Client: The target is a transcriptional regulator of the Nlp family from Rhodospirillales, possibly just one domain of it.

Its sequence: MALANQHPEDVKAAVRKTGITLTALGIRAGIPGATVRKCLYTPCPKGNRVVADYLGLDLFALWPEWYDRDGNRLSSRSRKTSAARSAGHRQKAAAA

The starting antibody Fv, numbered sequentially along each chain: VH: EVQLVESGGGLVQPGKSLKLSCEASGFTFSNLAMHWVRQAPGRGLESVAYINYDGSNKKYADAVKGRFTVSRDNAKNLLFLQMNILKSEDTAMYYCARNSAGLAYWGQGTMVTVSS VL: DIQMTQSPSSLPASLGDRVTINCQASQDVSDMLNWYQQKPGKAPKLLIYYANNLNDGVPSRFSGSGSGRDSSFTISSLESEDIGSYYCQQSNGVLWTFGPGTKLEIK

The predicted pose of the binder on its target:
Amino acid sequence: MALANQHPEDVKAAVRKTGITLTALGIRAGIPGATVRKCLYTPCPKGNRVVADYLGLDLFALWPEWYDRDGNRLSSRSRKTSAARSAGHRQKAAAA
Amino acid sequence: EVQLVESGGGLVQPGKSLKLSCEASGFTFSNLAMHWVRQAPGRGLESVAYINYDGSNKKYADAVKGRFTVSRDNAKNLLFLQMNILKSEDTAMYYCARNSAGLAYWGQGTMVTVSS
Amino acid sequence: DIQMTQSPSSLPASLGDRVTINCQASQDVSDMLNWYQQKPGKAPKLLIYYANNLNDGVPSRFSGSGSGRDSSFTISSLESEDIGSYYCQQSNGVLWTFGPGTKLEIK
């Protein structure tokens, strides 16, 4: 069975329901708020561990496309984290 | 092969202390949170404590807060449960279990009996 | 803490029966709900994680469903080795909590 990563907006909401922002979480953890935001979209172990630890979840619970059940980072870069992304974008930075 | 082995259980008097250990092997111990779960004889499962991958975040069941301390030594692949001010209701089989996609790996447990 | 309930508490059944065990959480746990089997004198064994995913090596006659506050666990055709206690457990809260258990017996 293939599991999908939690949607970035669902992760953001989970943090905000505890009463803090992603920036505040970054300050508490000693990392840039930009790193905390970025880690919701692309594998970033520093940011991913900060968010997962704060929510009391392991990395696999949040990002099964990026981490295995043993907590090891998978080698692949996922493009399946959001249905909102255009299919034509995969070729190059010819975005717009 | 993932293995978890608990030790340190035994018979103790109320008010005394006991320290449990859990030795982990077969995976990168420092990647994952760990849990202590207990089961009184003839009773259901009860979570006791949680500790995150580096020991910086710990959680406890209300029944043990202020009396129990969970800790880990990632260099030695050891998980600990320091149990202070033991009560008869702490009598149970104590399991360590590995976090990730539920509790897929458990030790065989170590029995703690608190009796006068 | 999130409180968990299970029904029934005891379930006598015959070989080949379809068996269903229900679980309720005191608040929304999304799909972060797991099911365990425990044999007397043994550690629990994870059967289902995240509501409906079979753990490795678990027979396909076991299944789970549900989300939010209500979940269920089904054995499609009961076999003799399925005797034991079954626990649901939420993994969405600060501390993971178990249901009180369901004892499954052959009648």

Consultant: All the structures and outcomes here are computed predictions, assessed at the binding interface, rather than measurements.

Client: Is the antibody a worse binder with threonine in place of light-chain Tyr49?

Consultant: Yes, it is predicted to bind far worse. This framework tyrosine lies against the target's Arg69, and without it no reliable pose emerges. Threonine is probably too short to replace the ring's broad support for the arginine. The starting design remains the template, the best so far, on which each candidate is built.

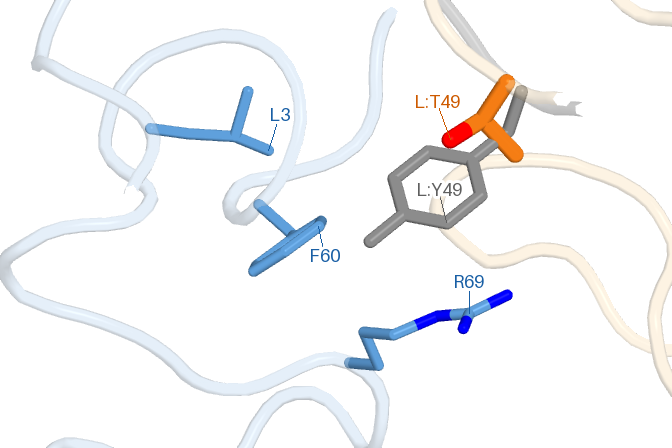
Threonine in place of light-chain Tyr49, laid onto the template's pose, with the old side chain gray, the new one orange and target Leu3, Phe60 and Arg69 blue. Only one of the repeated predictions is pictured each time, with dashes for its possible hydrogen bonds; the discussion ignores those that don't recur across predictions.

Client: Assuming a candidate with lysine in place of heavy-chain Asn52 were built, would it beat the template?

Consultant: Probably not; it is predicted to fall far short. Asn52, in CDR-H2, hydrogen-bonds to the target's helical Asp53. Lysine offers a complementary charge, yet the complex no longer models convincingly, which suggests that a short, well-placed donor matters more here.

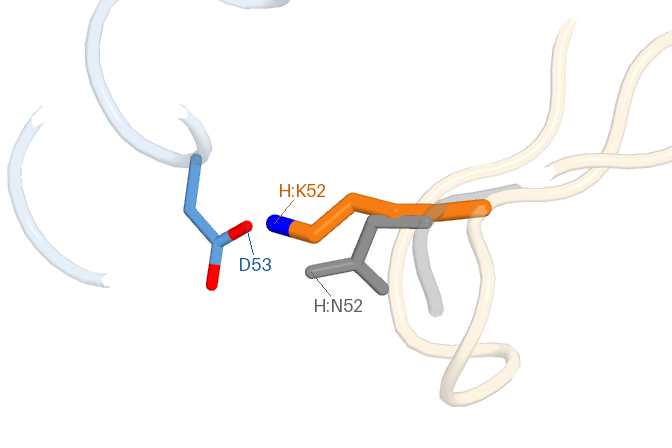
Lysine in place of heavy-chain Asn52, with target Asp53.

Client: Should aspartate in place of heavy-chain Asn31 be avoided?

Consultant: Yes, predicted binding drops. This CDR-H1 asparagine ties together the target's Arg49, Asp70, Gly71 and Asn72. Aspartate trades that network for a salt bridge to Arg49, and the pose shifts. CDR-H2 gains hydrogen bonds to target Asp53, but heavy-chain Leu32, Arg98 and Ser100 lose contacts. An acid, lacking the amide's donor, probably suits the loop around target Asp70 poorly.

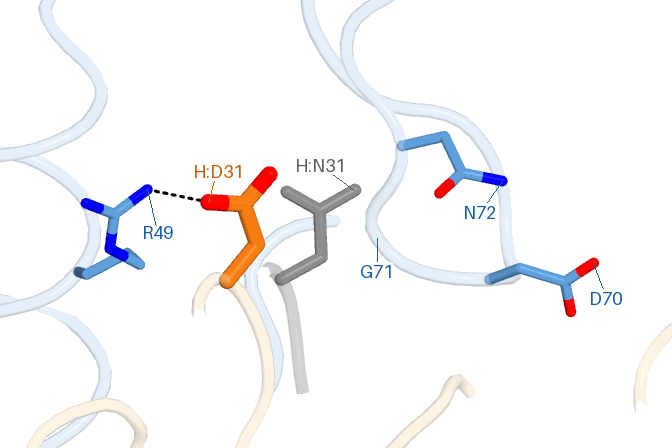
Aspartate in place of heavy-chain Asn31, with target Arg49, Asp70, Gly71 and Asn72.

Client: Is a candidate with aspartate in place of light-chain Gly93 and tyrosine in place of light-chain Trp96 worth pursuing?

Consultant: Yes, it is predicted to bind better, and it becomes the template. In CDR-L3, Trp96 only grazes the target's Gly56, while Gly93 and both replacements make no lasting contact. Light-chain Met32, however, now rests against target Leu57. The benefit may be indirect, and neither change can take the credit alone.

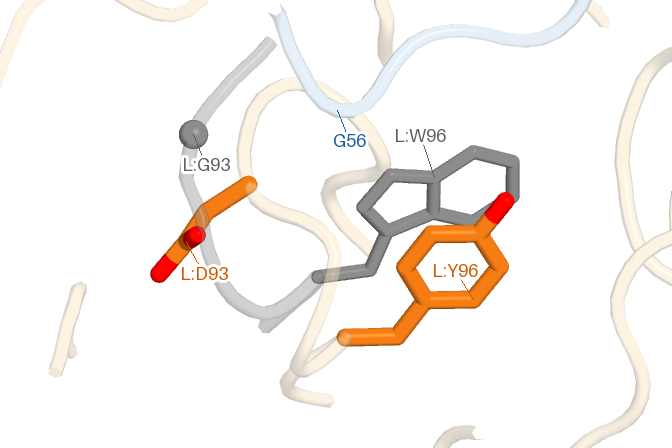
Aspartate in place of light-chain Gly93 and tyrosine in place of light-chain Trp96, with target Gly56.

Client: Is binding worse with arginine in place of heavy-chain Tyr50 and histidine in place of heavy-chain Asn52?

Consultant: Yes, far worse in the prediction. Position 50 goes from brushing the target's Asp53 to brushing its Gly56. His52 keeps the bond to Asp53 and also reaches target Gly56 and Leu57. But the pose moves, breaking hydrogen bonds from heavy-chain Asn31 to target Arg49 and Asp70, and from heavy-chain Ala101 to target Asp58. The new contacts apparently cannot repay those losses.

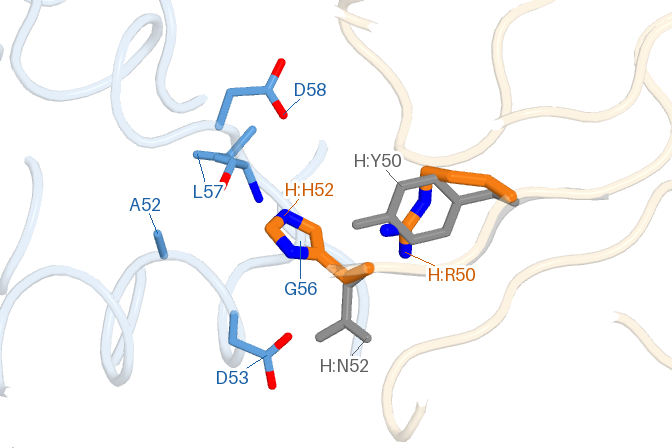
Arginine in place of heavy-chain Tyr50 and histidine in place of heavy-chain Asn52, with the template laid onto the new pose near target Asp53, Gly56 and Leu57.

Client: Would lysine in place of heavy-chain Tyr53, with tyrosine in place of heavy-chain Arg98, beat the template?

Consultant: Probably not; the prediction is much poorer, with no dependable pose. Tyr53 packs against the target's Arg49 and Asp53. Arg98, in CDR-H3, forms a salt bridge with target Asp70 and a hydrogen bond to the backbone of target Arg69. The candidate puts a positive charge near Arg49 and removes one from Asp70, and either could hurt.

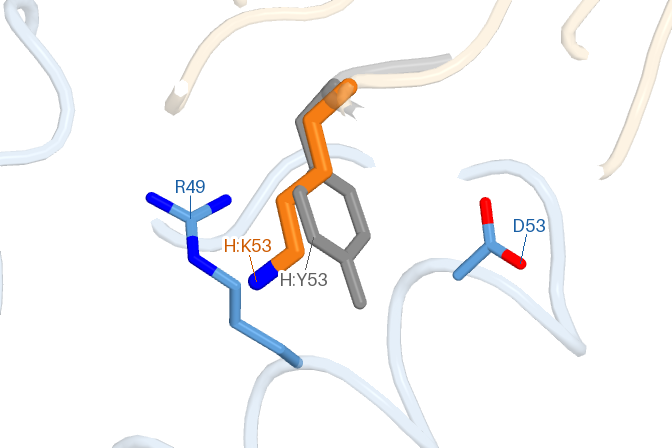
Lysine in place of heavy-chain Tyr53, laid onto the template's pose, with target Arg49 and Asp53.

Client: Should glycine in place of light-chain Asp31 be avoided?

Consultant: No, it boosts predicted binding and joins the template. Neither residue at this CDR-L1 position holds a steady contact with the target, so the contacts don't explain the gain. Removing a charge or freeing the loop might help.

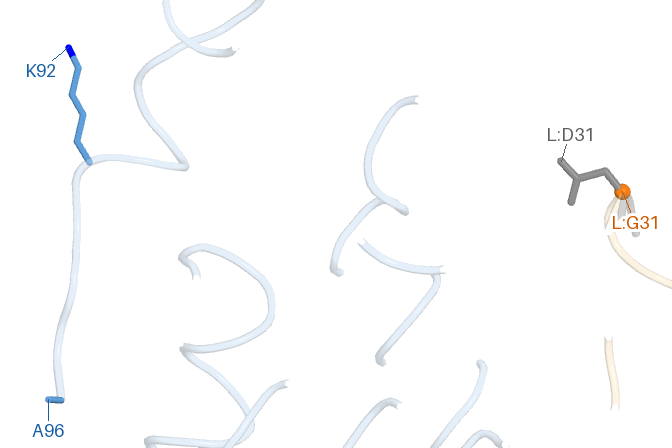
Glycine in place of light-chain Asp31, with target Lys92 and Ala96.

Client: Is threonine in place of heavy-chain Lys58, with asparagine in place of light-chain Val94, worth pursuing?

Consultant: Yes, modelled binding improves, and both changes are carried forward. Position 58 has no stable contact before or after, and Asn94 sits against the target's Gly56 as valine does. The gains appear elsewhere: heavy-chain Asn57 hydrogen-bonds to target Asp53, and heavy-chain Ser100 adds packing on target Asp58 and a backbone hydrogen bond to target Arg69. The pair may help neighboring residues settle into place.

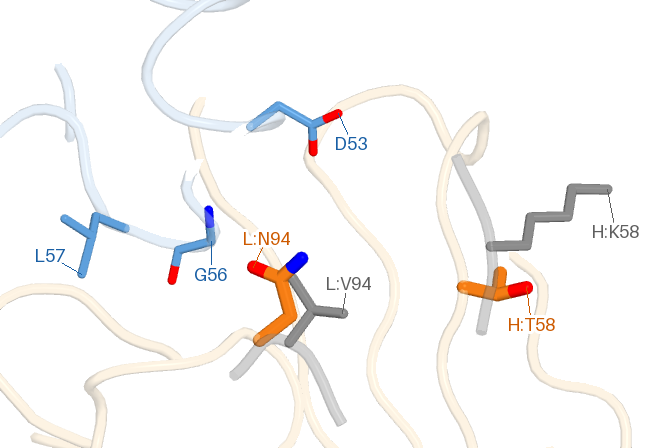
Threonine in place of heavy-chain Lys58 and asparagine in place of light-chain Val94, with target Asp53, Gly56 and Leu57.

Client: Does the antibody bind worse with phenylalanine in place of heavy-chain Leu32 and aspartate in place of light-chain Ser30?

Consultant: Yes, it is expected to bind much worse, and no trustworthy pose is found. Leu32 fits against the target's Asp70, where a rigid ring may be too bulky. Ser30 only skims target Lys92 and Ala94, but its replacement could also be responsible.

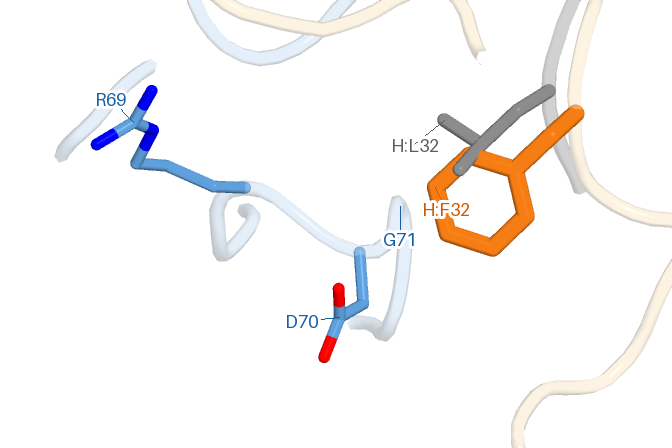
Phenylalanine in place of heavy-chain Leu32, laid onto the template's pose, with target Arg69, Asp70 and Gly71.

Client: If it were built, would a candidate with leucine in place of heavy-chain Arg98 outdo the template?

Consultant: Probably not; it is predicted to trail badly. Leucine can form neither the salt bridge to the target's Asp70 nor the bond to its Arg69 backbone, and it finds no steady contact. The pose shifts, and heavy-chain Asn31 loses hydrogen bonds to target Arg49 and Gly71. As this change comes alone, it points to Arg98 as an anchor.

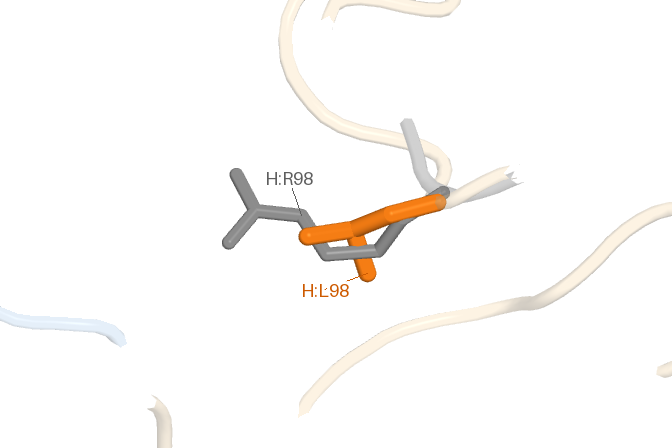
Leucine in place of heavy-chain Arg98, with the template laid onto the new pose and no target residue near enough to draw.

Client: Should tyrosine in place of light-chain Ser91, with arginine in place of light-chain Tyr96, be avoided?

Consultant: Yes, predicted binding drops steeply, and the pose becomes uncertain. Ser91 lightly touches the target's Gly56 and Leu57, and Tyr96 has no regular contact, so lost contacts explain little. Added bulk or charge may disturb CDR-L3.

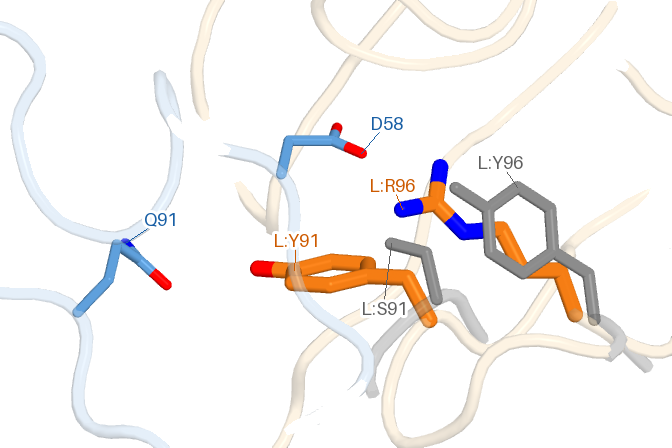
Tyrosine in place of light-chain Ser91 and arginine in place of light-chain Tyr96, laid onto the template's pose, with target Asp58 and Gln91.

Client: Is lysine in place of light-chain Met32, with glutamine in place of light-chain Asn55, worth pursuing?

Consultant: No, it binds far worse in the model. Met32 packs against the target's Leu57 and Ala61, whereas lysine merely grazes its Gln6 and Ala61. Gln55, in CDR-L2, keeps the hydrogen bond to target Arg69. Light-chain Tyr50 and heavy-chain Asn57 each lose a hydrogen bond. A charge on that hydrophobic patch is the likelier culprit, though it isn't tested alone.

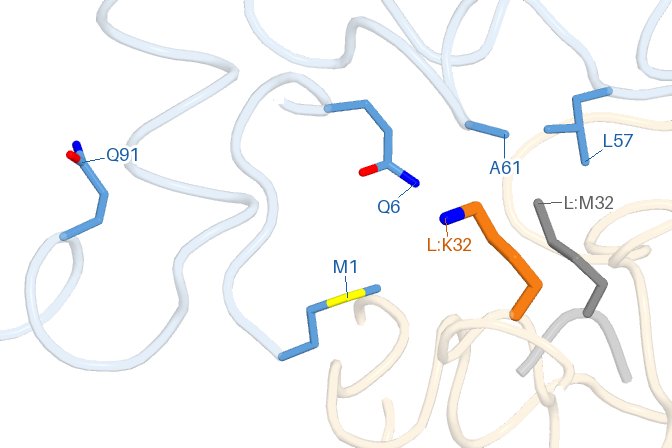
Lysine in place of light-chain Met32, with target Gln6, Leu57 and Ala61.

Client: Is this a worse binder with tyrosine in place of heavy-chain Asn99?

Consultant: Yes, by a wide predicted margin. Tyrosine packs against the target's Asp58, which asparagine hardly reaches. But heavy-chain Ser100 and Ala101 lose their contacts with that aspartate, and heavy-chain Asn31 loses its backbone bond to target Arg49. The ring seems to crowd out its neighbors.

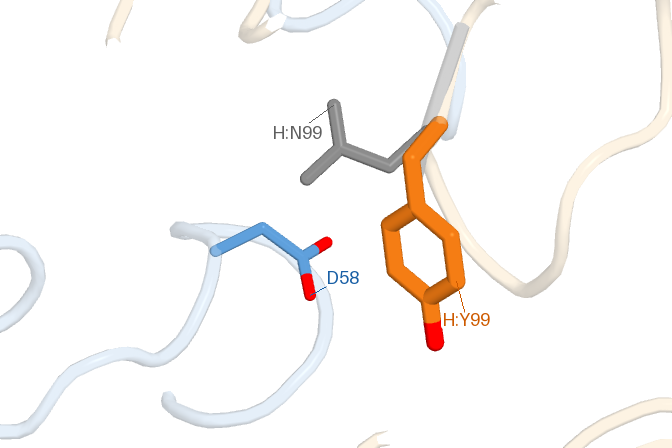
Tyrosine in place of heavy-chain Asn99, with target Asp58.

Client: Would leucine in place of light-chain Gly31, with asparagine in place of light-chain Asp93, beat the template?

Consultant: Probably not; they are predicted to be about even, so the template stays. Position 31 still makes no steady contact, and position 93 still just brushes the target's Gly56. Heavy-chain Ser100 loses its packing on target Asp58 and its backbone bond to target Arg69, with little apparent cost. Both changed positions look tolerant.

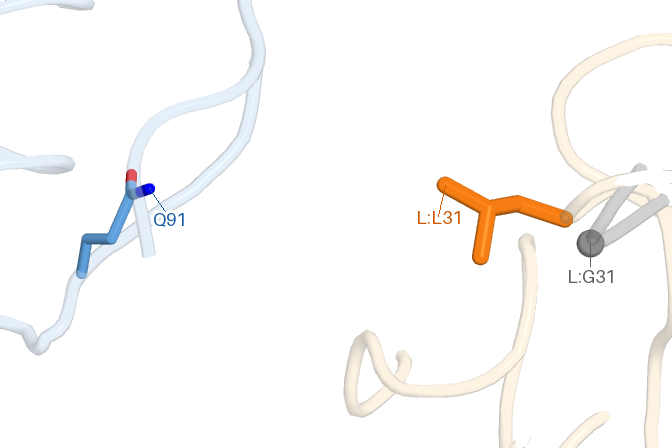
Leucine in place of light-chain Gly31, with target Gln91.

Client: Should asparagine in place of heavy-chain Ala101, with valine in place of light-chain Asn55, be avoided?

Consultant: Yes, expected binding falls sharply, with no credible pose. Ala101 nestles against the target's Phe60 and Arg69 while its backbone bonds to target Asp58 and Arg69, so a larger side chain may not fit. Valine also cannot reproduce Asn55's hydrogen bond to Arg69.

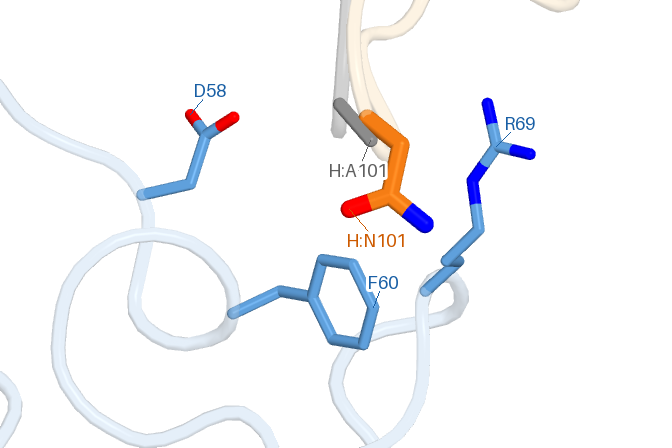
Asparagine in place of heavy-chain Ala101, laid onto the template's pose, with target Asp58, Phe60 and Arg69.

Client: Is aspartate in place of heavy-chain Ser100, with threonine in place of light-chain Asn55, worth pursuing?

Consultant: No, it is predicted to bind far worse, and the model cannot place it reliably. Ser100 lies against the target's Asp58 and hydrogen-bonds to its Arg69. Aspartate would probably be repelled by target Asp58 and Asp70, and threonine may be too short to keep Asn55's bond to Arg69.

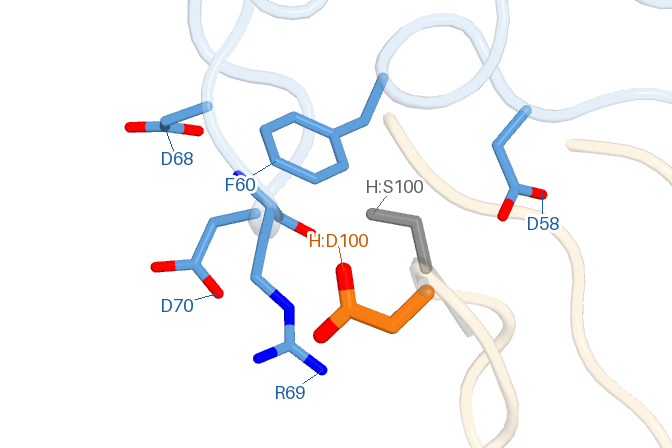
Aspartate in place of heavy-chain Ser100, laid onto the template's pose, with target Asp58, Arg69 and Asp70.

Client: Is binding worse with arginine in place of heavy-chain Asn99 and aspartate in place of light-chain Ser30?

Consultant: Yes, far worse as modelled, even though arginine gains a salt bridge to the target's Asp58 and a bond to its Gly56 backbone. Asp30 loses serine's faint touch on target Lys92 and Ala94, heavy-chain Ser100 loses contacts, and light-chain Met32 leaves target Ala61. Arginine may be too large here, like tyrosine, but the aspartate could share the blame.

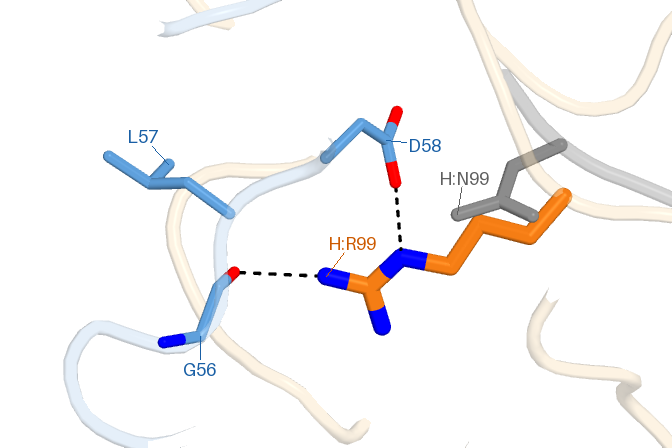
Arginine in place of heavy-chain Asn99, with target Gly56, Leu57 and Asp58.

Client: Would threonine in place of heavy-chain Ser30, with aspartate in place of light-chain Ser30, beat the template?

Consultant: Probably not; it is predicted to fall far behind. Threonine brushes the target's Arg49 as serine does, and aspartate again finds no stable partner. Heavy-chain Ser100 swaps its packing on target Asp58 and backbone bond to target Arg69 for a backbone bond to Asp58, which hardly explains so large a drop. Every candidate with light-chain Asp30 fares badly, making it suspect, though it never appears alone.

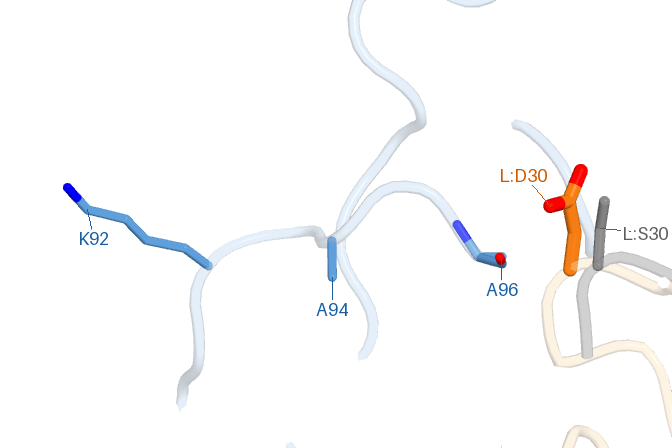
Aspartate in place of light-chain Ser30, with target Lys92, Ala94 and Ala96.

Client: Which design is best overall?

Consultant: The template with heavy-chain Thr58 and light-chain Gly31, Asp93, Asn94 and Tyr96. It is predicted to bind far better than the start, with a confidently modelled interface.

Its sequence: VH: EVQLVESGGGLVQPGKSLKLSCEASGFTFSNLAMHWVRQAPGRGLESVAYINYDGSNTKYADAVKGRFTVSRDNAKNLLFLQMNILKSEDTAMYYCARNSAGLAYWGQGTMVTVSS VL: DIQMTQSPSSLPASLGDRVTINCQASQDVSGMLNWYQQKPGKAPKLLIYYANNLNDGVPSRFSGSGSGRDSSFTISSLESEDIGSYYCQQSNDNLYTFGPGTKLEIK

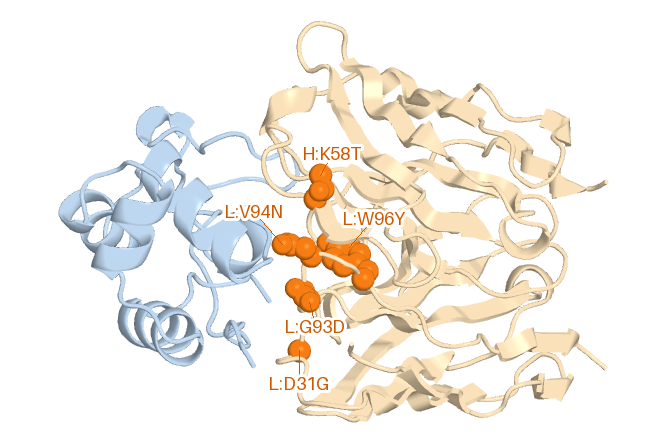
The final complex, with the target pale blue, the antibody pale orange and side chains that differ from the start as orange spheres.

Client: What does this target want from a binder?

Consultant: The predictions favor preserving the hold on the target's loop from Arg69 to Asn72. On the heavy chain, that means a positive Arg98 for Asp70, a neutral hydrogen-bonding amide at 31, a modest hydrophobe at 32 and small residues at 100 and 101. The light chain meets target Arg69 with the ring of Tyr49 and the amide of Asn55.

They also favor short polar donors, heavy-chain Asn52 and Asn57, for target Asp53, and heavy-chain Tyr53 against target Arg49. The target's hydrophobic Leu3, Leu57, Phe60 and Ala61 suit light-chain Met32 and Tyr50. Positions changed only in pairs carry less certain lessons.

The predictions disfavor bulk at heavy-chain 99, charge at heavy-chain 31 or 52 and probably at heavy-chain 100 or light-chain 30 and 32, and any new salt bridge that costs established contacts. The modelled gains all come from the edges of the interface, with the central contact residues left in place.